Antibody substitutions against the cation-independent mannose-6-phosphate receptor

The target was a fragment of the bovine receptor (UniProt P08169): LLCGVSDGKQRFDLSALARHSELEQNWEAVDGSQREAEKKHFFINICHRVLQTGQARGCPEDAAVCAVDKNGSKNLGRFISSPTREKGNIQLSYSDGDECGGGQKIITNITLMCKPGDLESAPVLTTSRADGCFYEFEWRTAAACVL

The starting binder was an antibody Fv: VH: QVQLVQSGAEVKKPGASVKVSCKAFGYTFTDYYLHWVRQAPGQGLEWVGWINPNSGRTNYAQKFKGRVTMTRDTSISTAYMELSRLRSDDTAVYYCARDEGYSYGFFDYWGQGTMVTVSS VL: DIQMTQSPSSVSASVGDRVTIACRASQSIRSYLNWYQQRPGKAPQLLIYAASSLQSGVPSRFSGSGSGTDFTLTINSLQPEDFATYYCQQDYRIPYTFGGGTKLEIK

Predicted starting complex, target first:
Amino acid sequence: LLCGVSDGKQRFDLSALARHSELEQNWEAVDGSQREAEKKHFFINICHRVLQTGQARGCPEDAAVCAVDKNGSKNLGRFISSPTREKGNIQLSYSDGDECGGGQKIITNITLMCKPGDLESAPVLTTSRADGCFYEFEWRTAAACVL
Amino acid sequence: QVQLVQSGAEVKKPGASVKVSCKAFGYTFTDYYLHWVRQAPGQGLEWVGWINPNSGRTNYAQKFKGRVTMTRDTSISTAYMELSRLRSDDTAVYYCARDEGYSYGFFDYWGQGTMVTVSS
Amino acid sequence: DIQMTQSPSSVSASVGDRVTIACRASQSIRSYLNWYQQRPGKAPQLLIYAASSLQSGVPSRFSGSGSGTDFTLTINSLQPEDFATYYCQQDYRIPYTFGGGTKLEIK
Repeated sequence: LLCGVSDGKQRFDLSALARHSELEQNWEAVDGSQREAEKKHFFINICHRVLQTGQARGCPEDAAVCAVDKNGSKNLGRFISSPTREKGNIQLSYSDGDECGGGQKIITNITLMCKPGDLESAPVLTTSRADGCFYEFEWRTAAACVL
Repeated sequence: QVQLVQSGAEVKKPGASVKVSCKAFGYTFTDYYLHWVRQAPGQGLEWVGWINPNSGRTNYAQKFKGRVTMTRDTSISTAYMELSRLRSDDTAVYYCARDEGYSYGFFDYWGQGTMVTVSS
Repeated sequence: DIQMTQSPSSVSASVGDRVTIACRASQSIRSYLNWYQQRPGKAPQLLIYAASSLQSGVPSRFSGSGSGTDFTLTINSLQPEDFATYYCQQDYRIPYTFGGGTKLEIK
């Protein structure tokens, strides 16, 4: 698996966003549409499974995105496909998550958009499908810029 | 009132298996992770693993992977820990303990413990 | 794995004394540190979570402090029921690990 994409002319590398060490922290997002006691927290890694530290310490070992709420944690997808180019952006598709009904497994897409000079931004939840089987995040970051 | 009640003491020979139960009272069983922690006689505490009673998903400490299986029956609010291929150094009191909430990792209520003795 | 080292391994003290127990982690665990009391023949009971937060029902003579790698449990004005073994435990990452314990004995 690669943590980048190349079309022969342009190269992209997401490795700066990967978190490998327990001294680092997973990237986080919150579904702010719910009351404080029922908020769902998302722990996200790039090209790597989530670090099982802090509030993510109960996450499934193989999750690249993990949702945590009062009912426990869920695997929202695994890093088993390399990133791709999508209309000038980079898409990372995490698949084969937990079962979500009808024989389906959860998929999470992250769309990374170039924003020069900004490595401290965060992913933002943009889609949470009602059947619980699909999630989308958008992320404006310098890491998504051409090398 | 939250309470965890464990099955009684067990004496086993090396190579056998043991299955310890932990029945939950006074709270919604599926809302809290349950952990298993053991304590050899005169020794400190050792984390074995957790189970999410809602999903059945587990996570085991590396030294127990391959020998431990944690399960639950939500219809009777009961968790189980089975440890196989027992050795004399598995002799310990085994506790179930409730995680406060969703996997916070601190244990607000503990069962009374189940002594498992492994001797030839 | 994160190693948790407690000191001292035992301490003798009298009712009314102030006792301090130290716990050190082999790497930073931020404030993900808990303290338990275990009386002889009983299961452990949670005293302190998140380094300094007092569990409901625990007397205010117990307090916790520290962050990073160095943590302290303090018992002010020791009572007869406080003679027990105390354990620190990190919940920063799995496997969760405990200190070796500190036995507090009556003098």

The site was mostly loop, comprising target Glu22 to Gln25, Glu36 to Lys39, Gln52 to Pro60 and Asp69 to Gly72, with His41, Phe43, Val68 and Ser73 on strands. Residues are numbered sequentially along each chain, not by an antibody convention. The structures were modeled, so every effect on binding is a prediction rather than a measurement. Each design was built on, and compared with, the best so far, called the template. The first template, the starting Fv, could not be placed reliably on the target.

The first design combined heavy W50L, R57I and Y102R with light I94W, and was expected to leave affinity just as poor. Neither version settled into a dependable binding mode, so there were no contacts to interpret, and the template stood.

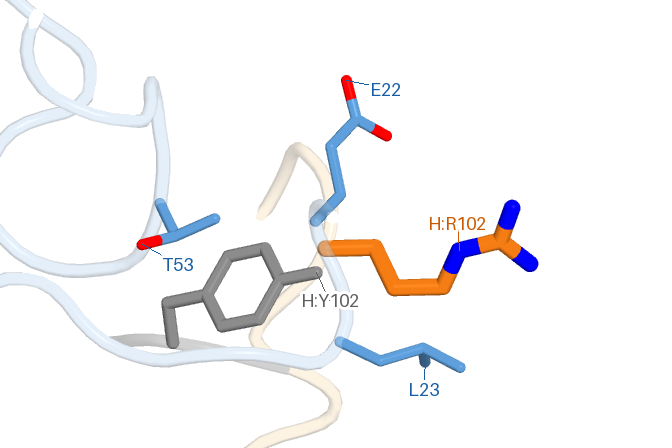
Heavy Y102R, with the old binder overlaid on the new pose, shows the old side chain in gray, the new in orange and target Glu22, Leu23 and Thr53 in blue. In every panel, a dashed line is a polar contact in that particular model; the description keeps to bonds found in a majority of the models.

Heavy R57G and G101P, with light R30S and D91S, were expected to enhance affinity greatly. The Fv now took a defined position, with heavy Pro101 in CDR-H3 against target Lys70 and Gly72, and the backbone of light Ser91 hydrogen-bonded to target Arg57. Heavy Gly57 and light Ser30 made no consistent contact. Proline may have stiffened the loop, but the substitutions could not be separated. All four entered the template.

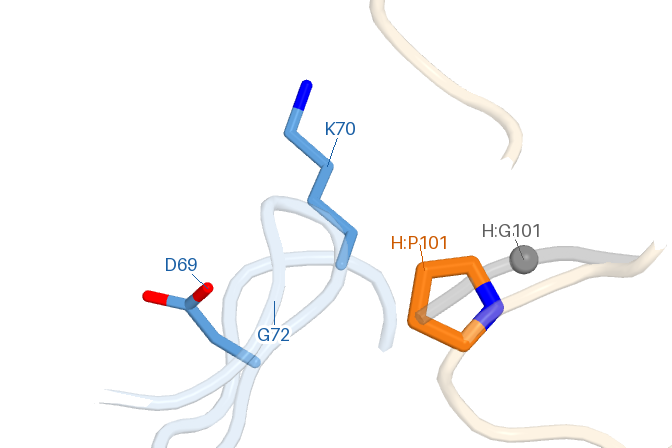
Heavy G101P is shown beside target Asp69, Lys70 and Gly72.

Next came heavy P101G with light S30K and S31N, which were expected, with some doubt, to reduce affinity. Neither light serine had engaged the target, whereas the proline had, and the placement became uncertain. The template was kept.

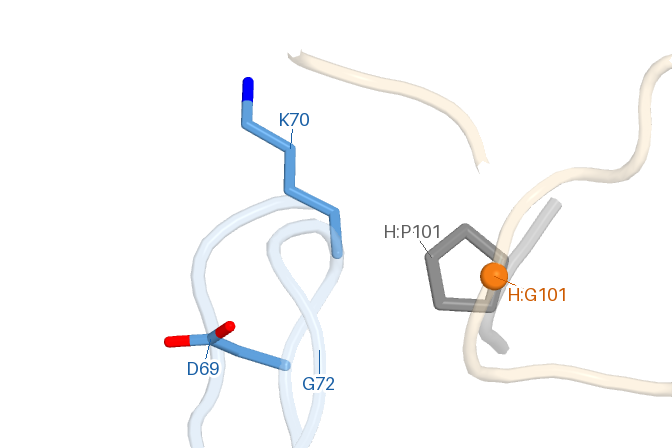
Heavy P101G appears with target Asp69, Lys70 and Gly72.

For heavy G57R with P101G, a large reduction in affinity was expected. Restoring these starting residues removed the ring that had met target Lys70 and Gly72, and the retained light substitutions were not enough to hold a defined orientation.

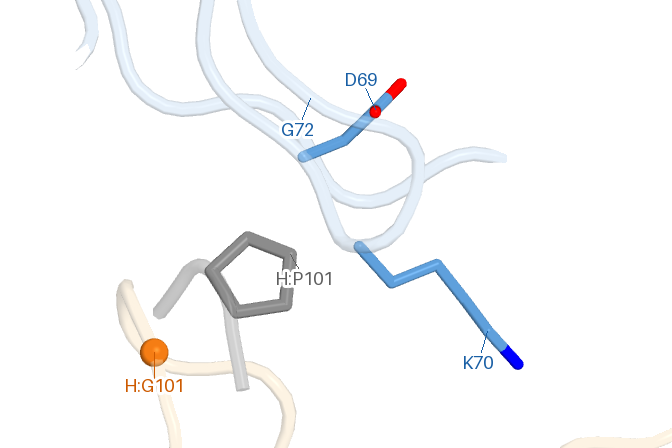
Target Asp69, Lys70 and Gly72 are drawn around heavy P101G.

Pairing heavy Y33W with P101G was also expected to reduce affinity sharply. Heavy Tyr33 and Pro101 had both rested against target Gly72. With a larger ring at one position and no side chain at the other, no reliable complex emerged.

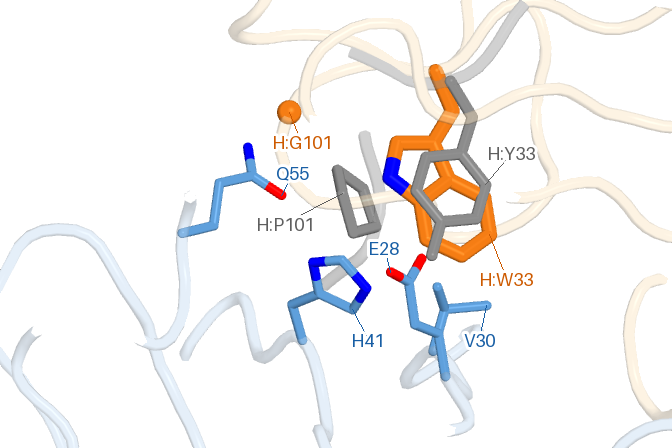
Heavy Y33W and P101G, with the old binder overlaid on the new pose, appear near target Glu28, Val30, His41 and Gln55.

Heavy P101G with light S30R was expected to reduce affinity greatly. Light Ser30 had no regular contact to lose, yet the binding mode dissolved again. Heavy Gly101 was common to these setbacks, suggesting that it left CDR-H3 too flexible or offered too little surface, though it was never tested alone.

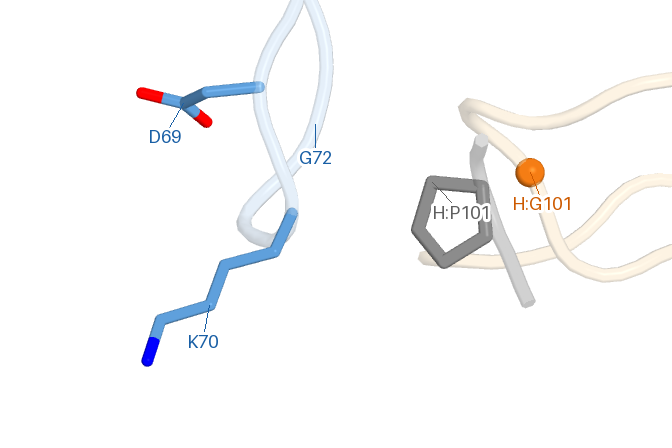
The view of heavy P101G includes target Asp69, Lys70 and Gly72.

Heavy N59R with light S30R was expected to enhance affinity substantially. Neither old residue had held the target. Heavy Arg59 in CDR-H2 now hydrogen-bonded to the backbone of target Gly58 and Cys59, a natural role for a long side chain rich in donors, while light Arg30 lay against target Gln25. Elsewhere, heavy Asp31 and Asn54 met target Lys70 and Asn71, respectively, and heavy Tyr102 traded target Asp69 for Phe43. Both arginines were carried forward.

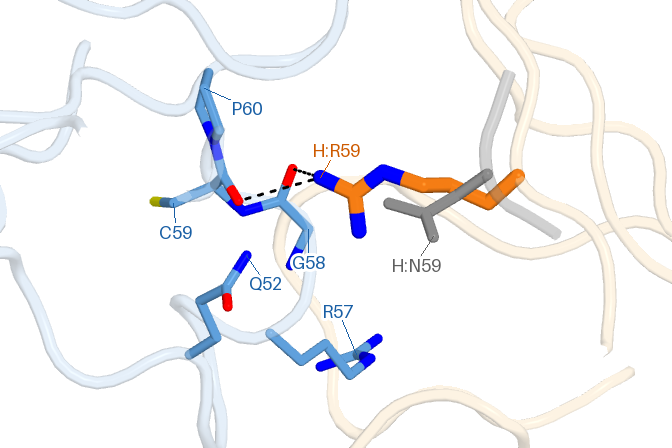
Heavy N59R is shown with target Gln52 and Arg57 through Pro60.

A design with heavy R59K and P101G and light R30S was expected to reduce affinity severely. The Fv still docked, but none of the new residues engaged, giving up the bonds to target Gly58 and Cys59 and the packing against Gly72 and Gln25. Lysine preserved the charge, so those bonds probably needed arginine's reach and guanidinium geometry.

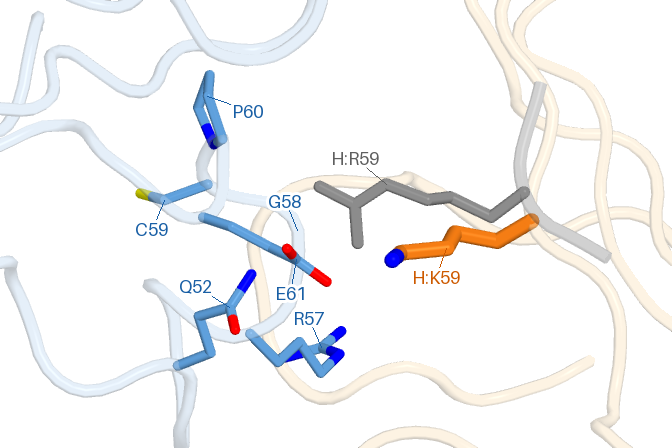
Heavy R59K appears beside target Gln52 and Arg57 through Glu61.

Heavy R59N, again with heavy P101G and light R30S, likewise brought a large expected reduction in affinity. The same contacting side chains were removed, and this time the orientation itself became unreliable. The template stayed.

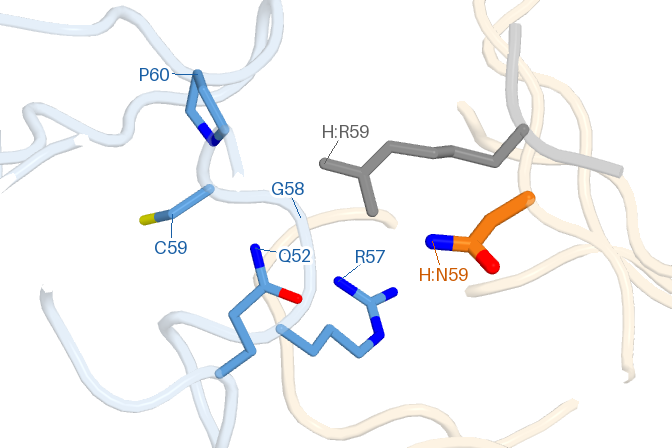
Target Gln52 and Arg57 through Pro60 accompany heavy R59N.

Heavy K65Q, E100P and P101W together were expected to reduce affinity greatly. Heavy Lys65, in the framework, had made no lasting contact, Glu100 had only grazed target Arg57, and Pro101 had met target Gly72. The variant could not be placed with confidence, leaving the cause unresolved.

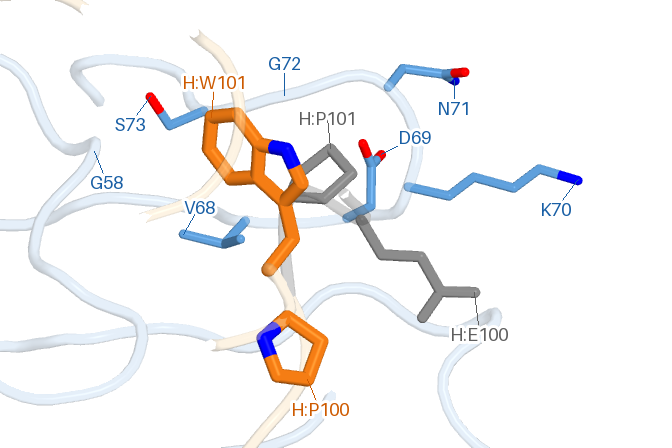
Heavy P101W and E100P are drawn with target Gly58 and Val68 through Ser73.

On its own, light R93K was expected to enhance affinity slightly. In CDR-L3, lysine packed against target Glu22 and formed a salt bridge with it, just as arginine had. Either cation suited this acidic neighbor, and the contacts did not explain the small preference. Light Lys93 joined the template.

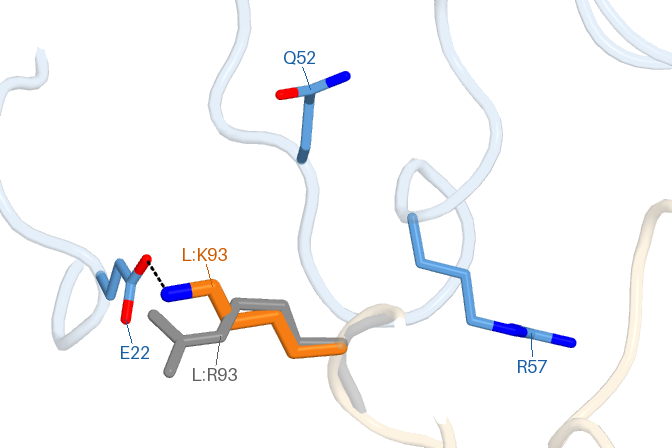
Light R93K is shown near target Glu22, Gln52 and Arg57.

Heavy N54T and Y102Q with light S28V were expected to reduce affinity. Heavy Thr54 still met target Asn71, and light Val28 firmed up a marginal contact with target Leu23. Heavy Tyr102, however, had covered target His41, Phe43, Gln55 and Val68. Glutamine instead bonded to the backbone of target Lys39 and Lys70 and lay against Asp69 and Lys70, while heavy Arg59 lost its backbone partners. The new polar contacts apparently did not repay these losses.

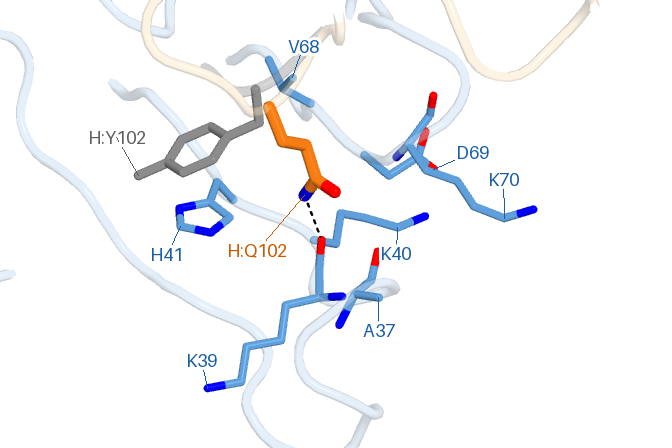
Heavy Y102Q appears among target residues including Lys39, His41, Val68 and Lys70.

With heavy D99E and light Y92W, affinity was expected to stay about the same. Either acid at heavy 99 formed a salt bridge with target Arg57. Light Trp92 kept tyrosine's contacts with target Thr53 and Gly54 but lacked its hydrogen bond to the Glu22 backbone. Gains and losses elsewhere seemed to balance, and neither substitution was retained.

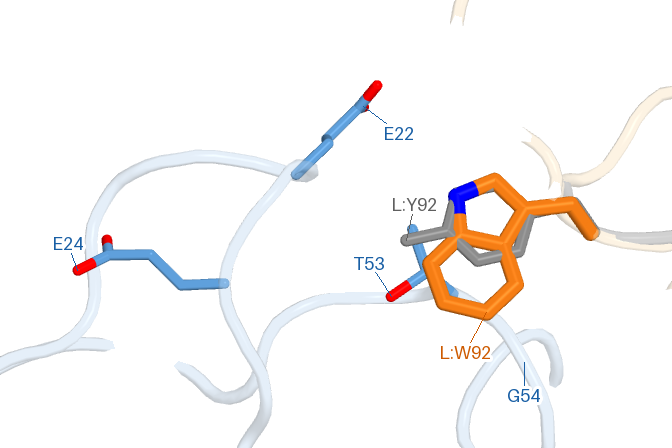
Light Y92W is drawn with target Glu22, Glu24, Thr53 and Gly54.

The combination of heavy L34M, E100P and P101W was expected to reduce affinity. Heavy Met34 and Pro100 made no stable contact. Trp101 covered target Val68, Gly72 and Ser73, more than proline had, and bonded through its backbone to target Arg57, but heavy Asp31, Tyr33 and Asn54 lost their packing along target Lys70 to Gly72. Proline at heavy 100 may have distorted CDR-H3. The template was unchanged.

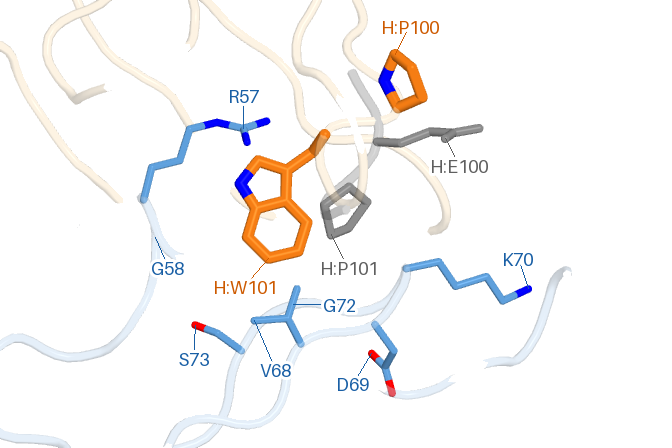
Heavy P101W and E100P appear with target residues including Arg57, Val68, Gly72 and Ser73.

Heavy D99E with P101W was expected to enhance affinity, and became the template. Heavy Glu99 kept the salt bridge to target Arg57. Where proline had touched target Gly72, the broad indole spread across His41, Val68, Asp69 and Lys70, and heavy Asp31 gained a salt bridge to that lysine. Since D99E had appeared in a neutral design, tryptophan was the likelier contributor, though this was not isolated. Both earlier Trp101 designs had carried heavy Pro100, which may have masked its value.

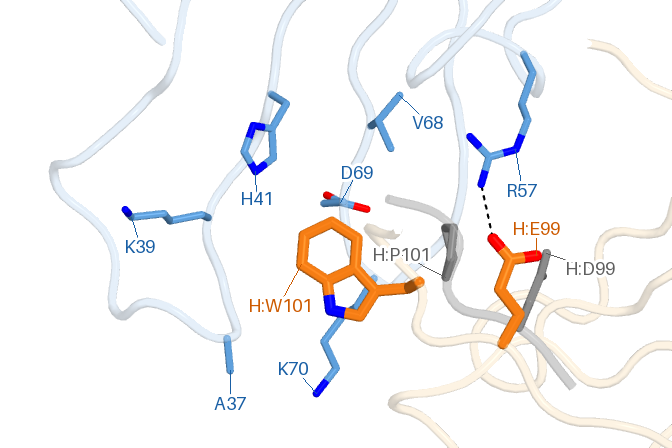
Heavy P101W and D99E are shown with target residues including His41, Arg57, Val68, Asp69 and Lys70.

Heavy W50L alone was expected to reduce affinity. This CDR-H2 tryptophan had lain against target Gly58, where the lack of a side chain lets a flat ring approach the backbone. Leucine lost that contact, presumably for want of reach, and the salt bridge from heavy Asp31 to target Lys70 also disappeared. Tryptophan was retained.

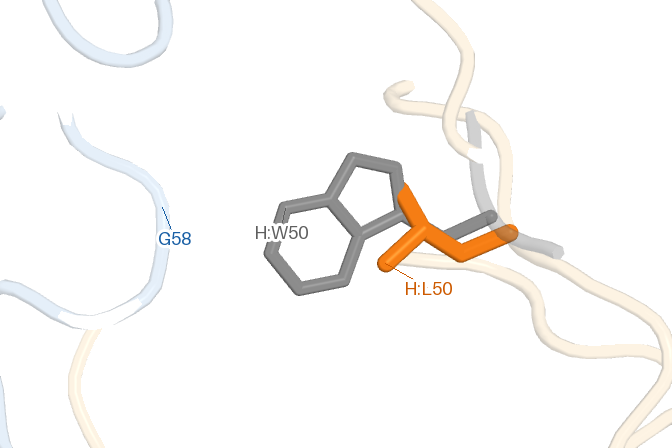
Heavy W50L is drawn beside target Gly58.

The best design overall was the one that added heavy D99E and P101W. Relative to the start it carried heavy R57G, N59R, D99E and G101W and light D91S and R93K, which together were expected to enhance affinity greatly.

Its sequence was: VH: QVQLVQSGAEVKKPGASVKVSCKAFGYTFTDYYLHWVRQAPGQGLEWVGWINPNSGGTRYAQKFKGRVTMTRDTSISTAYMELSRLRSDDTAVYYCAREEWYSYGFFDYWGQGTMVTVSS VL: DIQMTQSPSSVSASVGDRVTIACRASQSIRSYLNWYQQRPGKAPQLLIYAASSLQSGVPSRFSGSGSGTDFTLTINSLQPEDFATYYCQQSYKIPYTFGGGTKLEIK

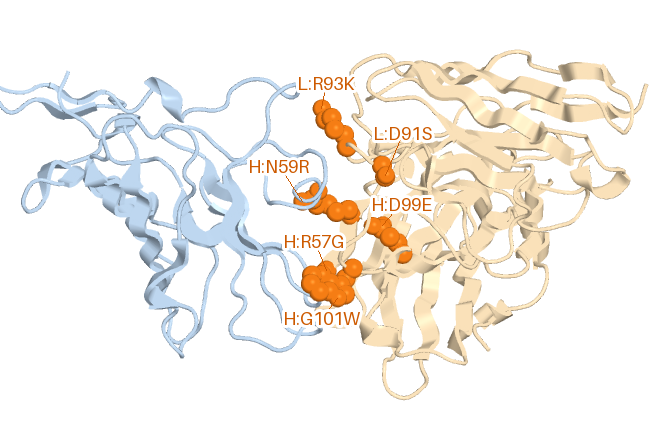
The whole final complex shows the target in pale blue and the binder in pale orange, with side chains that differ from the start as orange spheres.

The predictions favored a binder that surrounded target Arg57, using an acid at heavy 99, the backbones of heavy Ser103 and light Ser91, and packing from light Ile94 and Tyr96. Next to it, the backbone of target Gly58 and Cys59 was best served by tryptophan at heavy 50 and arginine at heavy 59. Large aromatics at heavy 101 and 102 suited the surface around target His41, while heavy Asp31 and the small polar Asn52, Asn54 and Ser55 held target Lys70 and Asn71. On the light chain, the models favored a cation at 93 for target Glu22, with lysine slightly ahead, aromatics at 32 and 92 around target Gly54, and possibly Arg30 against target Gln25. They disfavored leucine at heavy 50 and, on evidence from combined substitutions only, glycine at heavy 101, proline at heavy 100, glutamine at heavy 102, and lysine or asparagine at heavy 59.